Mutating a minibinder against an archaeal Roadblock/LC7 protein

The target is a Roadblock/LC7 domain-containing protein from Archaea.

Target sequence: MKEKVLENLAPNKELNTNLDDLKEKGKFEGIIVASRSGEVIYKNIENINDIKKFASMCASVLESALGLGKTMGNQMPKKIIAELEEKTILIIEISEKKFIIFILNSQTKTNLVLNQLDEYLEKLF

Starting minibinder sequence: NEDTYYLLGQVRALFKPDRIDVKRSTDTEIVAEAIVLLPSGTEVPLDILIEIEENSVTIRARDVDTGKVIRVRVDLEKN

All structures and binding outcomes described here are computed predictions, not measurements.

With the first mutation, D75Y, predicted binding stays about where it was. Binder position 75 lies on strand 5, whose backbone hydrogen-bonds to that of target K78 and K79. Tyrosine keeps this pairing and the aspartate's contact with target K79, and also reaches target I81. The added contact brings no evident benefit, so the starting design remains the current lead.

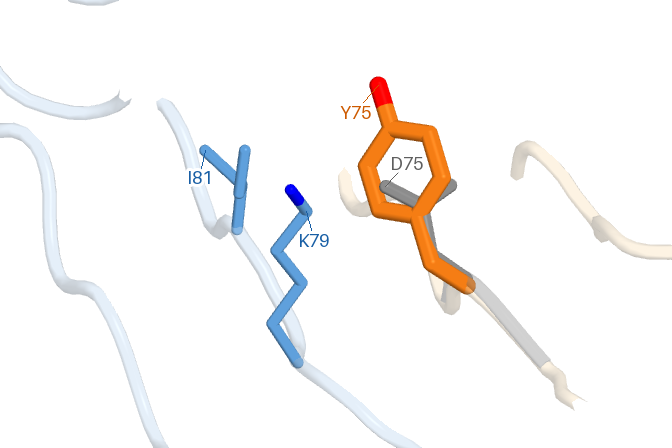
D75Y beside target K79 and I81, with the old side chain in gray, the new one in orange and target residues in blue. Dashes in these pictures mark polar contacts in a single prediction; the discussion ignores those that don't recur across predictions.

R73T is expected to leave binding essentially as is. Arginine and threonine at this strand 5 position make the same backbone hydrogen bond to target I81. That bond needs no side-chain atoms, which probably explains why a long, charged residue can give way to a short, neutral one. The current lead keeps R73.

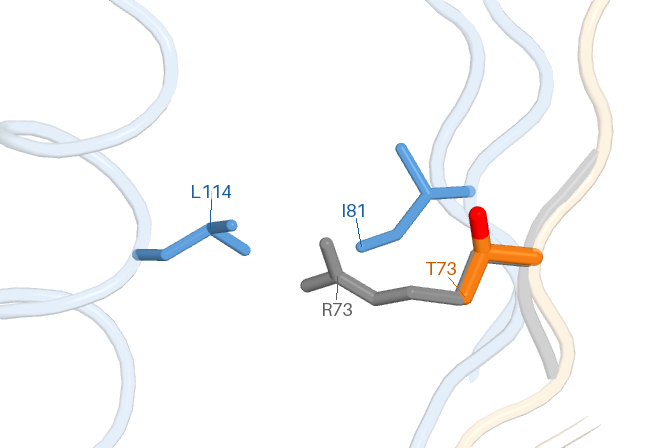
R73T, shown with target I81 and L114.

I70E appears to improve binding in the model. The isoleucine, on binder strand 5, rests against target L84. Glutamate preserves that contact, extends to target E85 and hydrogen-bonds to its backbone. The new bond plausibly outweighs both the closeness of the negative charge on E85 and the loss of a backbone hydrogen bond between binder Y6 and target S64. This mutant becomes the current lead.

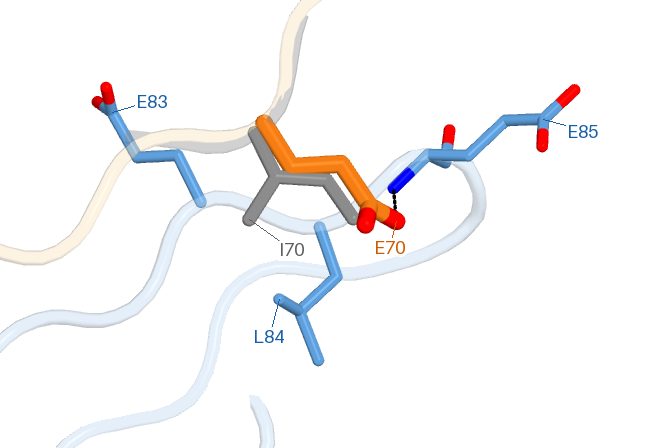
I70E near target E83, L84 and E85.

In the D75E mutant, predicted recognition of the target is about equal to that of the current lead, where binder D75 now forms a salt bridge with target K79. Glutamate retains the bridge and the backbone pairing, and its extra methylene lets it touch target I81. As with tyrosine, reaching I81 seems to add little, and the mutation is not kept.

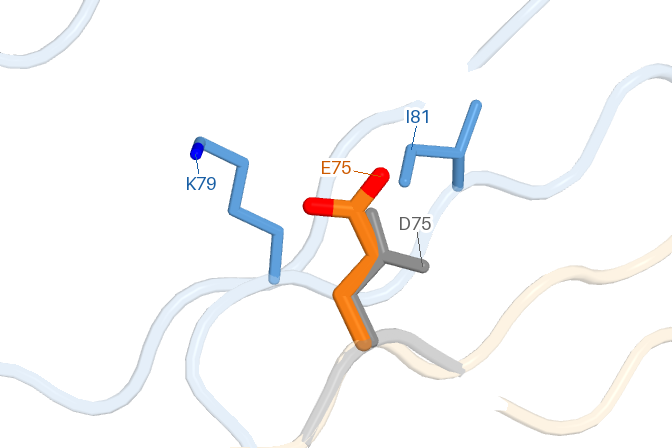
D75E alongside target K79 and I81.

The calculations predict that D3V strengthens binding. On binder helix 1, the aspartate hydrogen-bonds to target T71, whereas valine makes a nonpolar contact with it. Binder Y6 meanwhile loses touch with T71. A likely reason for the gain is that a carboxylate is costly to strip of water, while valine benefits from being covered. D3V joins I70E in the current lead.

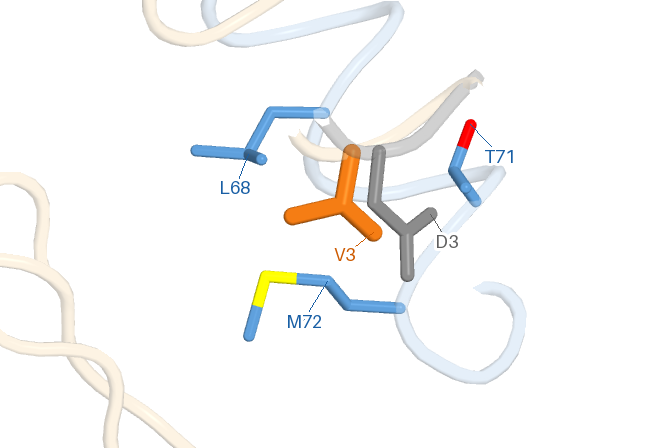
D3V with target L68, T71 and M72.

The binder carrying E54L roughly matches the current lead in predicted binding. This loop residue meets target Q75 through a backbone hydrogen bond, which survives the change. Leucine finds no new partner, so its hydrophobic side chain apparently has nothing to contribute, and E54 stays.

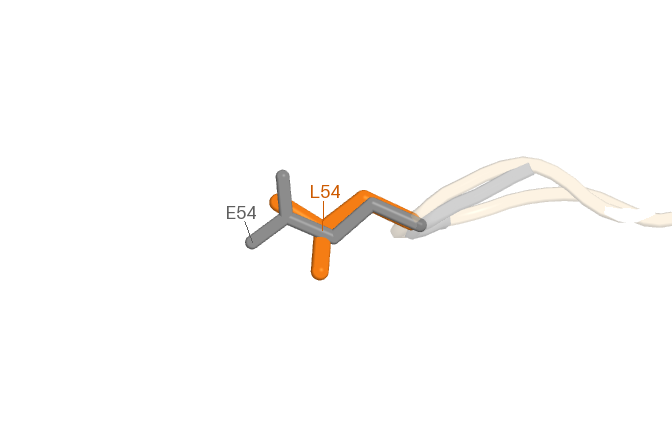
E54L, with no target residue close enough to be drawn.

When it comes to R73V, modelled binding hardly moves. Valine is branched at its beta carbon and generally suits a strand, but here it only maintains the arginine's backbone bond to target I81. Together with the threonine mutant, this suggests that binder position 73 works mainly through its backbone. The mutation is set aside.

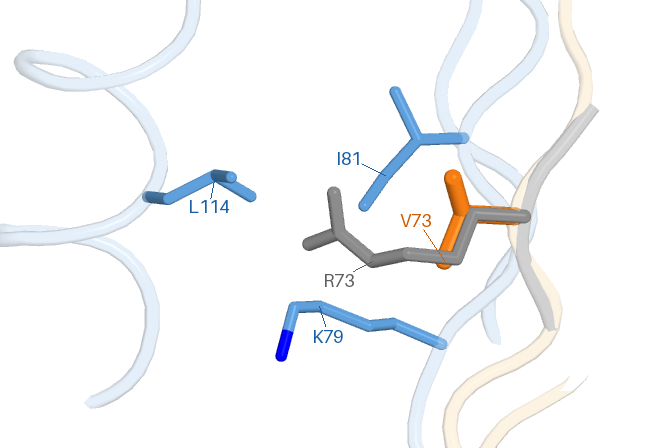
R73V, shown with target K79, I81 and L114.

K68Q is expected to make little difference to binding. The lysine on binder strand 5 lies against target E85 and forms a salt bridge with it. Glutamine keeps the contact but gives up the charge pairing. Salt bridges open to water often contribute little net energy, which may be the case here. The current lead retains K68.

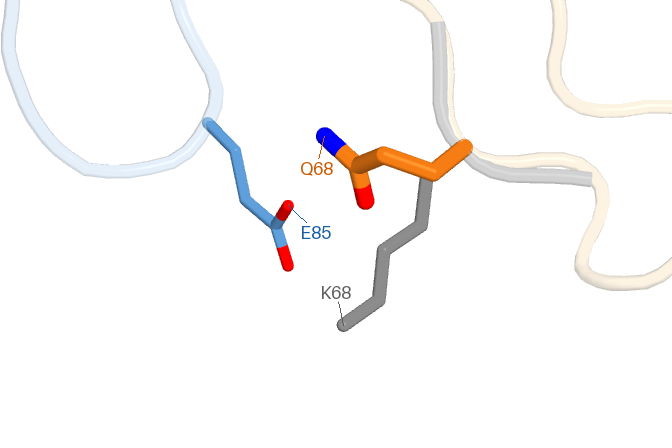
K68Q next to target E85.

Q10I appears to tighten predicted binding. The glutamine on binder helix 1 touches target V61 and S64 and hydrogen-bonds to the V61 backbone. Isoleucine instead sits against target S64 and A65. Elsewhere, binder L14 gains contact with target M57, and binder D75 loses its salt bridge to target K79. The small side chains on this stretch of target helix probably leave room for a branched hydrophobic group, which is cheaper to bury than an amide. Q10I is carried forward with D3V and I70E.

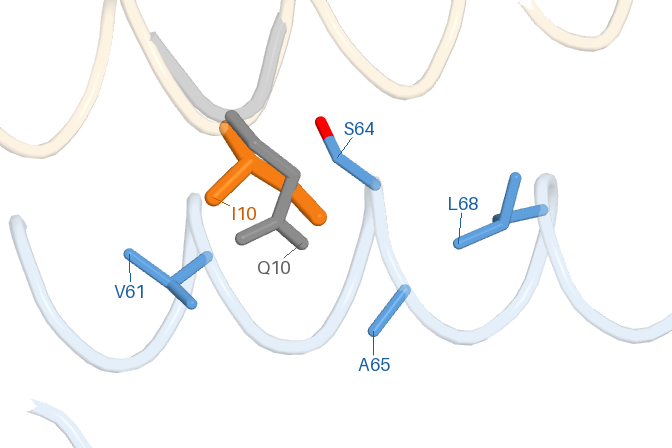
Q10I with target V61, S64, A65 and L68.

In the E70R mutant, computed binding is on a par with the current lead. Arginine contacts target L84 and E85 and removes the like-charge pairing with E85. However, the glutamate's hydrogen bond to the E85 backbone disappears, as does the salt bridge from binder K68. These gains and losses may cancel, and E70 is retained.

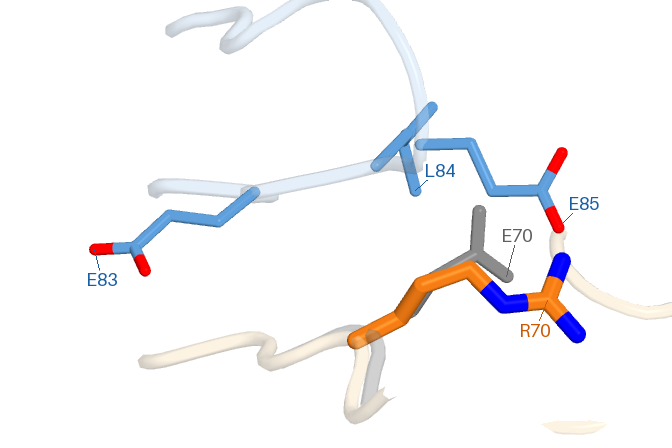
E70R near target E83, L84 and E85.

The calculations leave binding about unchanged for D75Q. In the current lead, binder D75 offers only its backbone bonds to target K78 and K79. Glutamine adds contact with target K79 and I81, but is not adopted. Aromatic, acidic and neutral polar replacements have now all reached I81 without a clear gain, suggesting that the backbone matters most here.

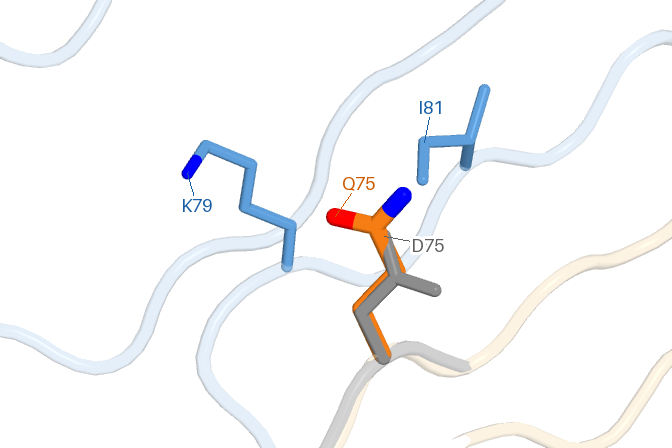
D75Q alongside target K79 and I81.

The binder carrying E70Q is predicted to bind about as well as the current lead, which stays in place. Glutamine keeps the contact with target L84 and the hydrogen bond to the target E85 backbone, and lies against E85 without repelling it. Binder K68 loses its salt bridge to E85, while binder D75 regains its bridge to target K79. The advantage over the original isoleucine therefore seems not to require a negative charge.

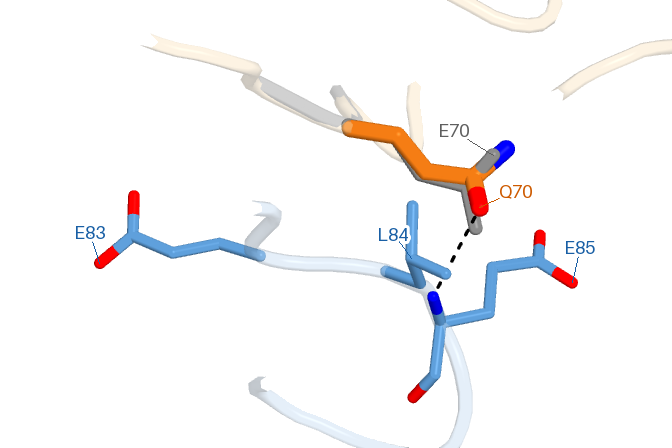
E70Q with target E83, L84 and E85.

With E54A, predicted binding holds steady. Trimming this binder loop side chain to a methyl group leaves the backbone hydrogen bond with target Q75 intact. Glutamate, leucine and alanine perform alike, as one might expect of a side chain that makes no contact with the target. The current lead is unchanged.

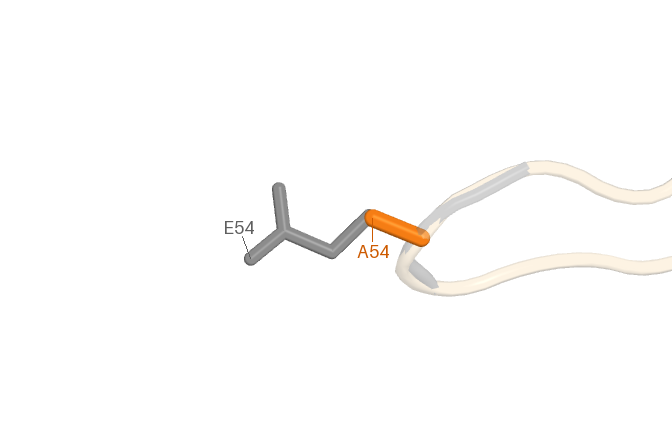
E54A, with no target residue near enough to appear.

L76F is expected to leave binding much as it is. The leucine on binder strand 5 nestles among target G69, M72, Q75 and P77. Phenylalanine trades M72 for target L68 and M76. In addition, binder V3 picks up target L68, while binder I52 parts from target M72. The larger ring seems to rearrange the packing without improving it, so L76 stays.

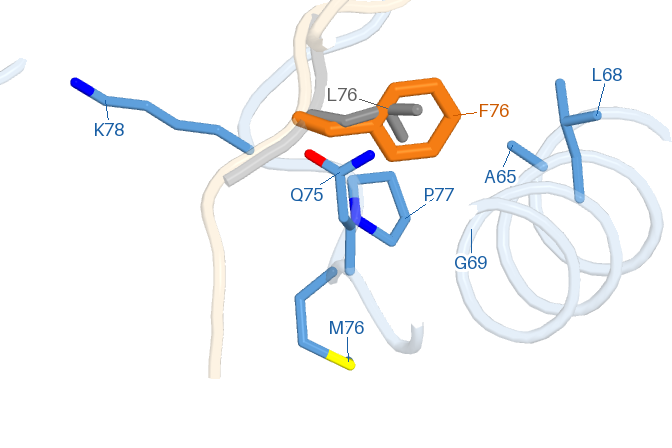
L76F among target A65, L68, G69, Q75, M76, P77 and K78.

Y6V appears to impair binding in the model. The tyrosine on binder helix 1 covers target G67 and L68. Valine still touches both and adds target S64, but binder I10 loses contact with target A65. New interactions from binder R73, V74 and D75 to target I81, L68 and K79, respectively, do not make up the difference. The contacts alone do not explain the decline, though a broad ring may cover the surface over a glycine better than valine can. Y6 is kept.

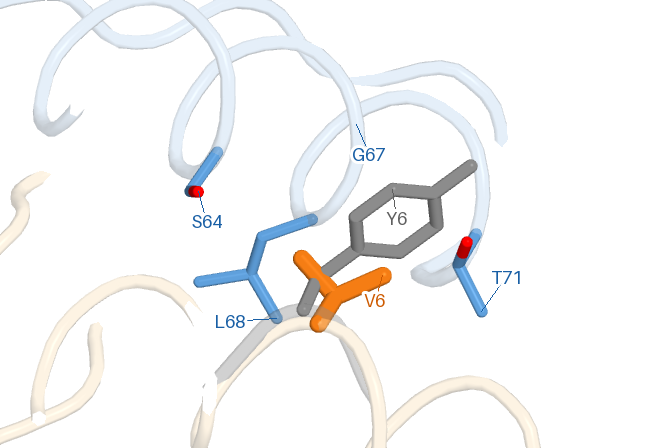
Y6V beside target S64, G67, L68 and T71.

In the A13L mutant, predicted recognition of the target is level with that of the current lead. Alanine and leucine at this helix 1 position both meet target S60 and V61. Binder V3 gains contact with target L68, while binder I10 loses target A65. The extra bulk seems to be tolerated without adding anything, and the mutation is dropped.

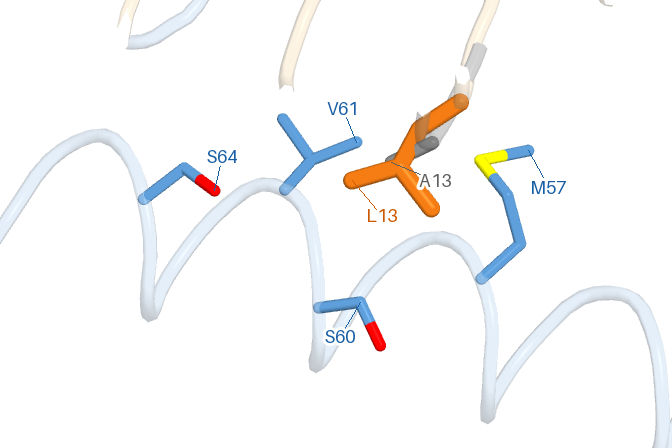
A13L with target M57, S60, V61 and S64.

The best design overall is D3V/Q10I/I70E, which is predicted to bind far better than the starting design and has a confidently modelled interface.

Final sequence: NEVTYYLLGIVRALFKPDRIDVKRSTDTEIVAEAIVLLPSGTEVPLDILIEIEENSVTIRARDVDTGKVERVRVDLEKN

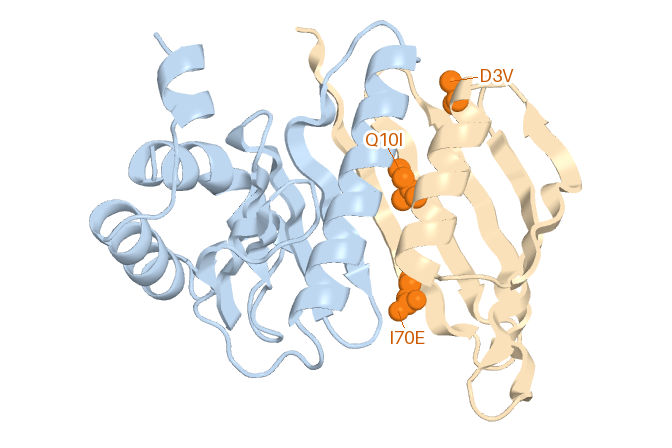
The final complex, with the target in pale blue, the binder in pale orange and the side chains of D3V/Q10I/I70E as orange spheres.

The predictions favor a binder that presents a largely nonpolar face to the target helix spanning M57 to T71. On binder helix 1, this means valine rather than aspartate at position 3, against target T71 and M72, and isoleucine rather than glutamine at position 10, against target S64 and A65. Both are preferred even at the cost of a hydrogen bond. Position 6 favors the aromatic tyrosine over target G67 and L68, and shrinking it to valine is the change to avoid. Binder L7, L14, I52, V57 and L76 complete the modelled hydrophobic surface, and extra bulk at position 13 or 76 offers no predicted gain.

The predicted interface also rests on backbone pairing between binder strand 5 and the target segment from M76 to E83. At binder position 70, beside target L84 and E85, the predictions favor a long polar side chain over isoleucine, with glutamate, glutamine and arginine serving about equally. Binder positions 54, 73 and 75 appear to act through their backbones and accept every replacement tried, and the salt bridge from binder K68 seems dispensable. An added contact alone is thus a poor guide: the predicted gains come from matching side-chain polarity to the target surface at binder positions 3, 10 and 70.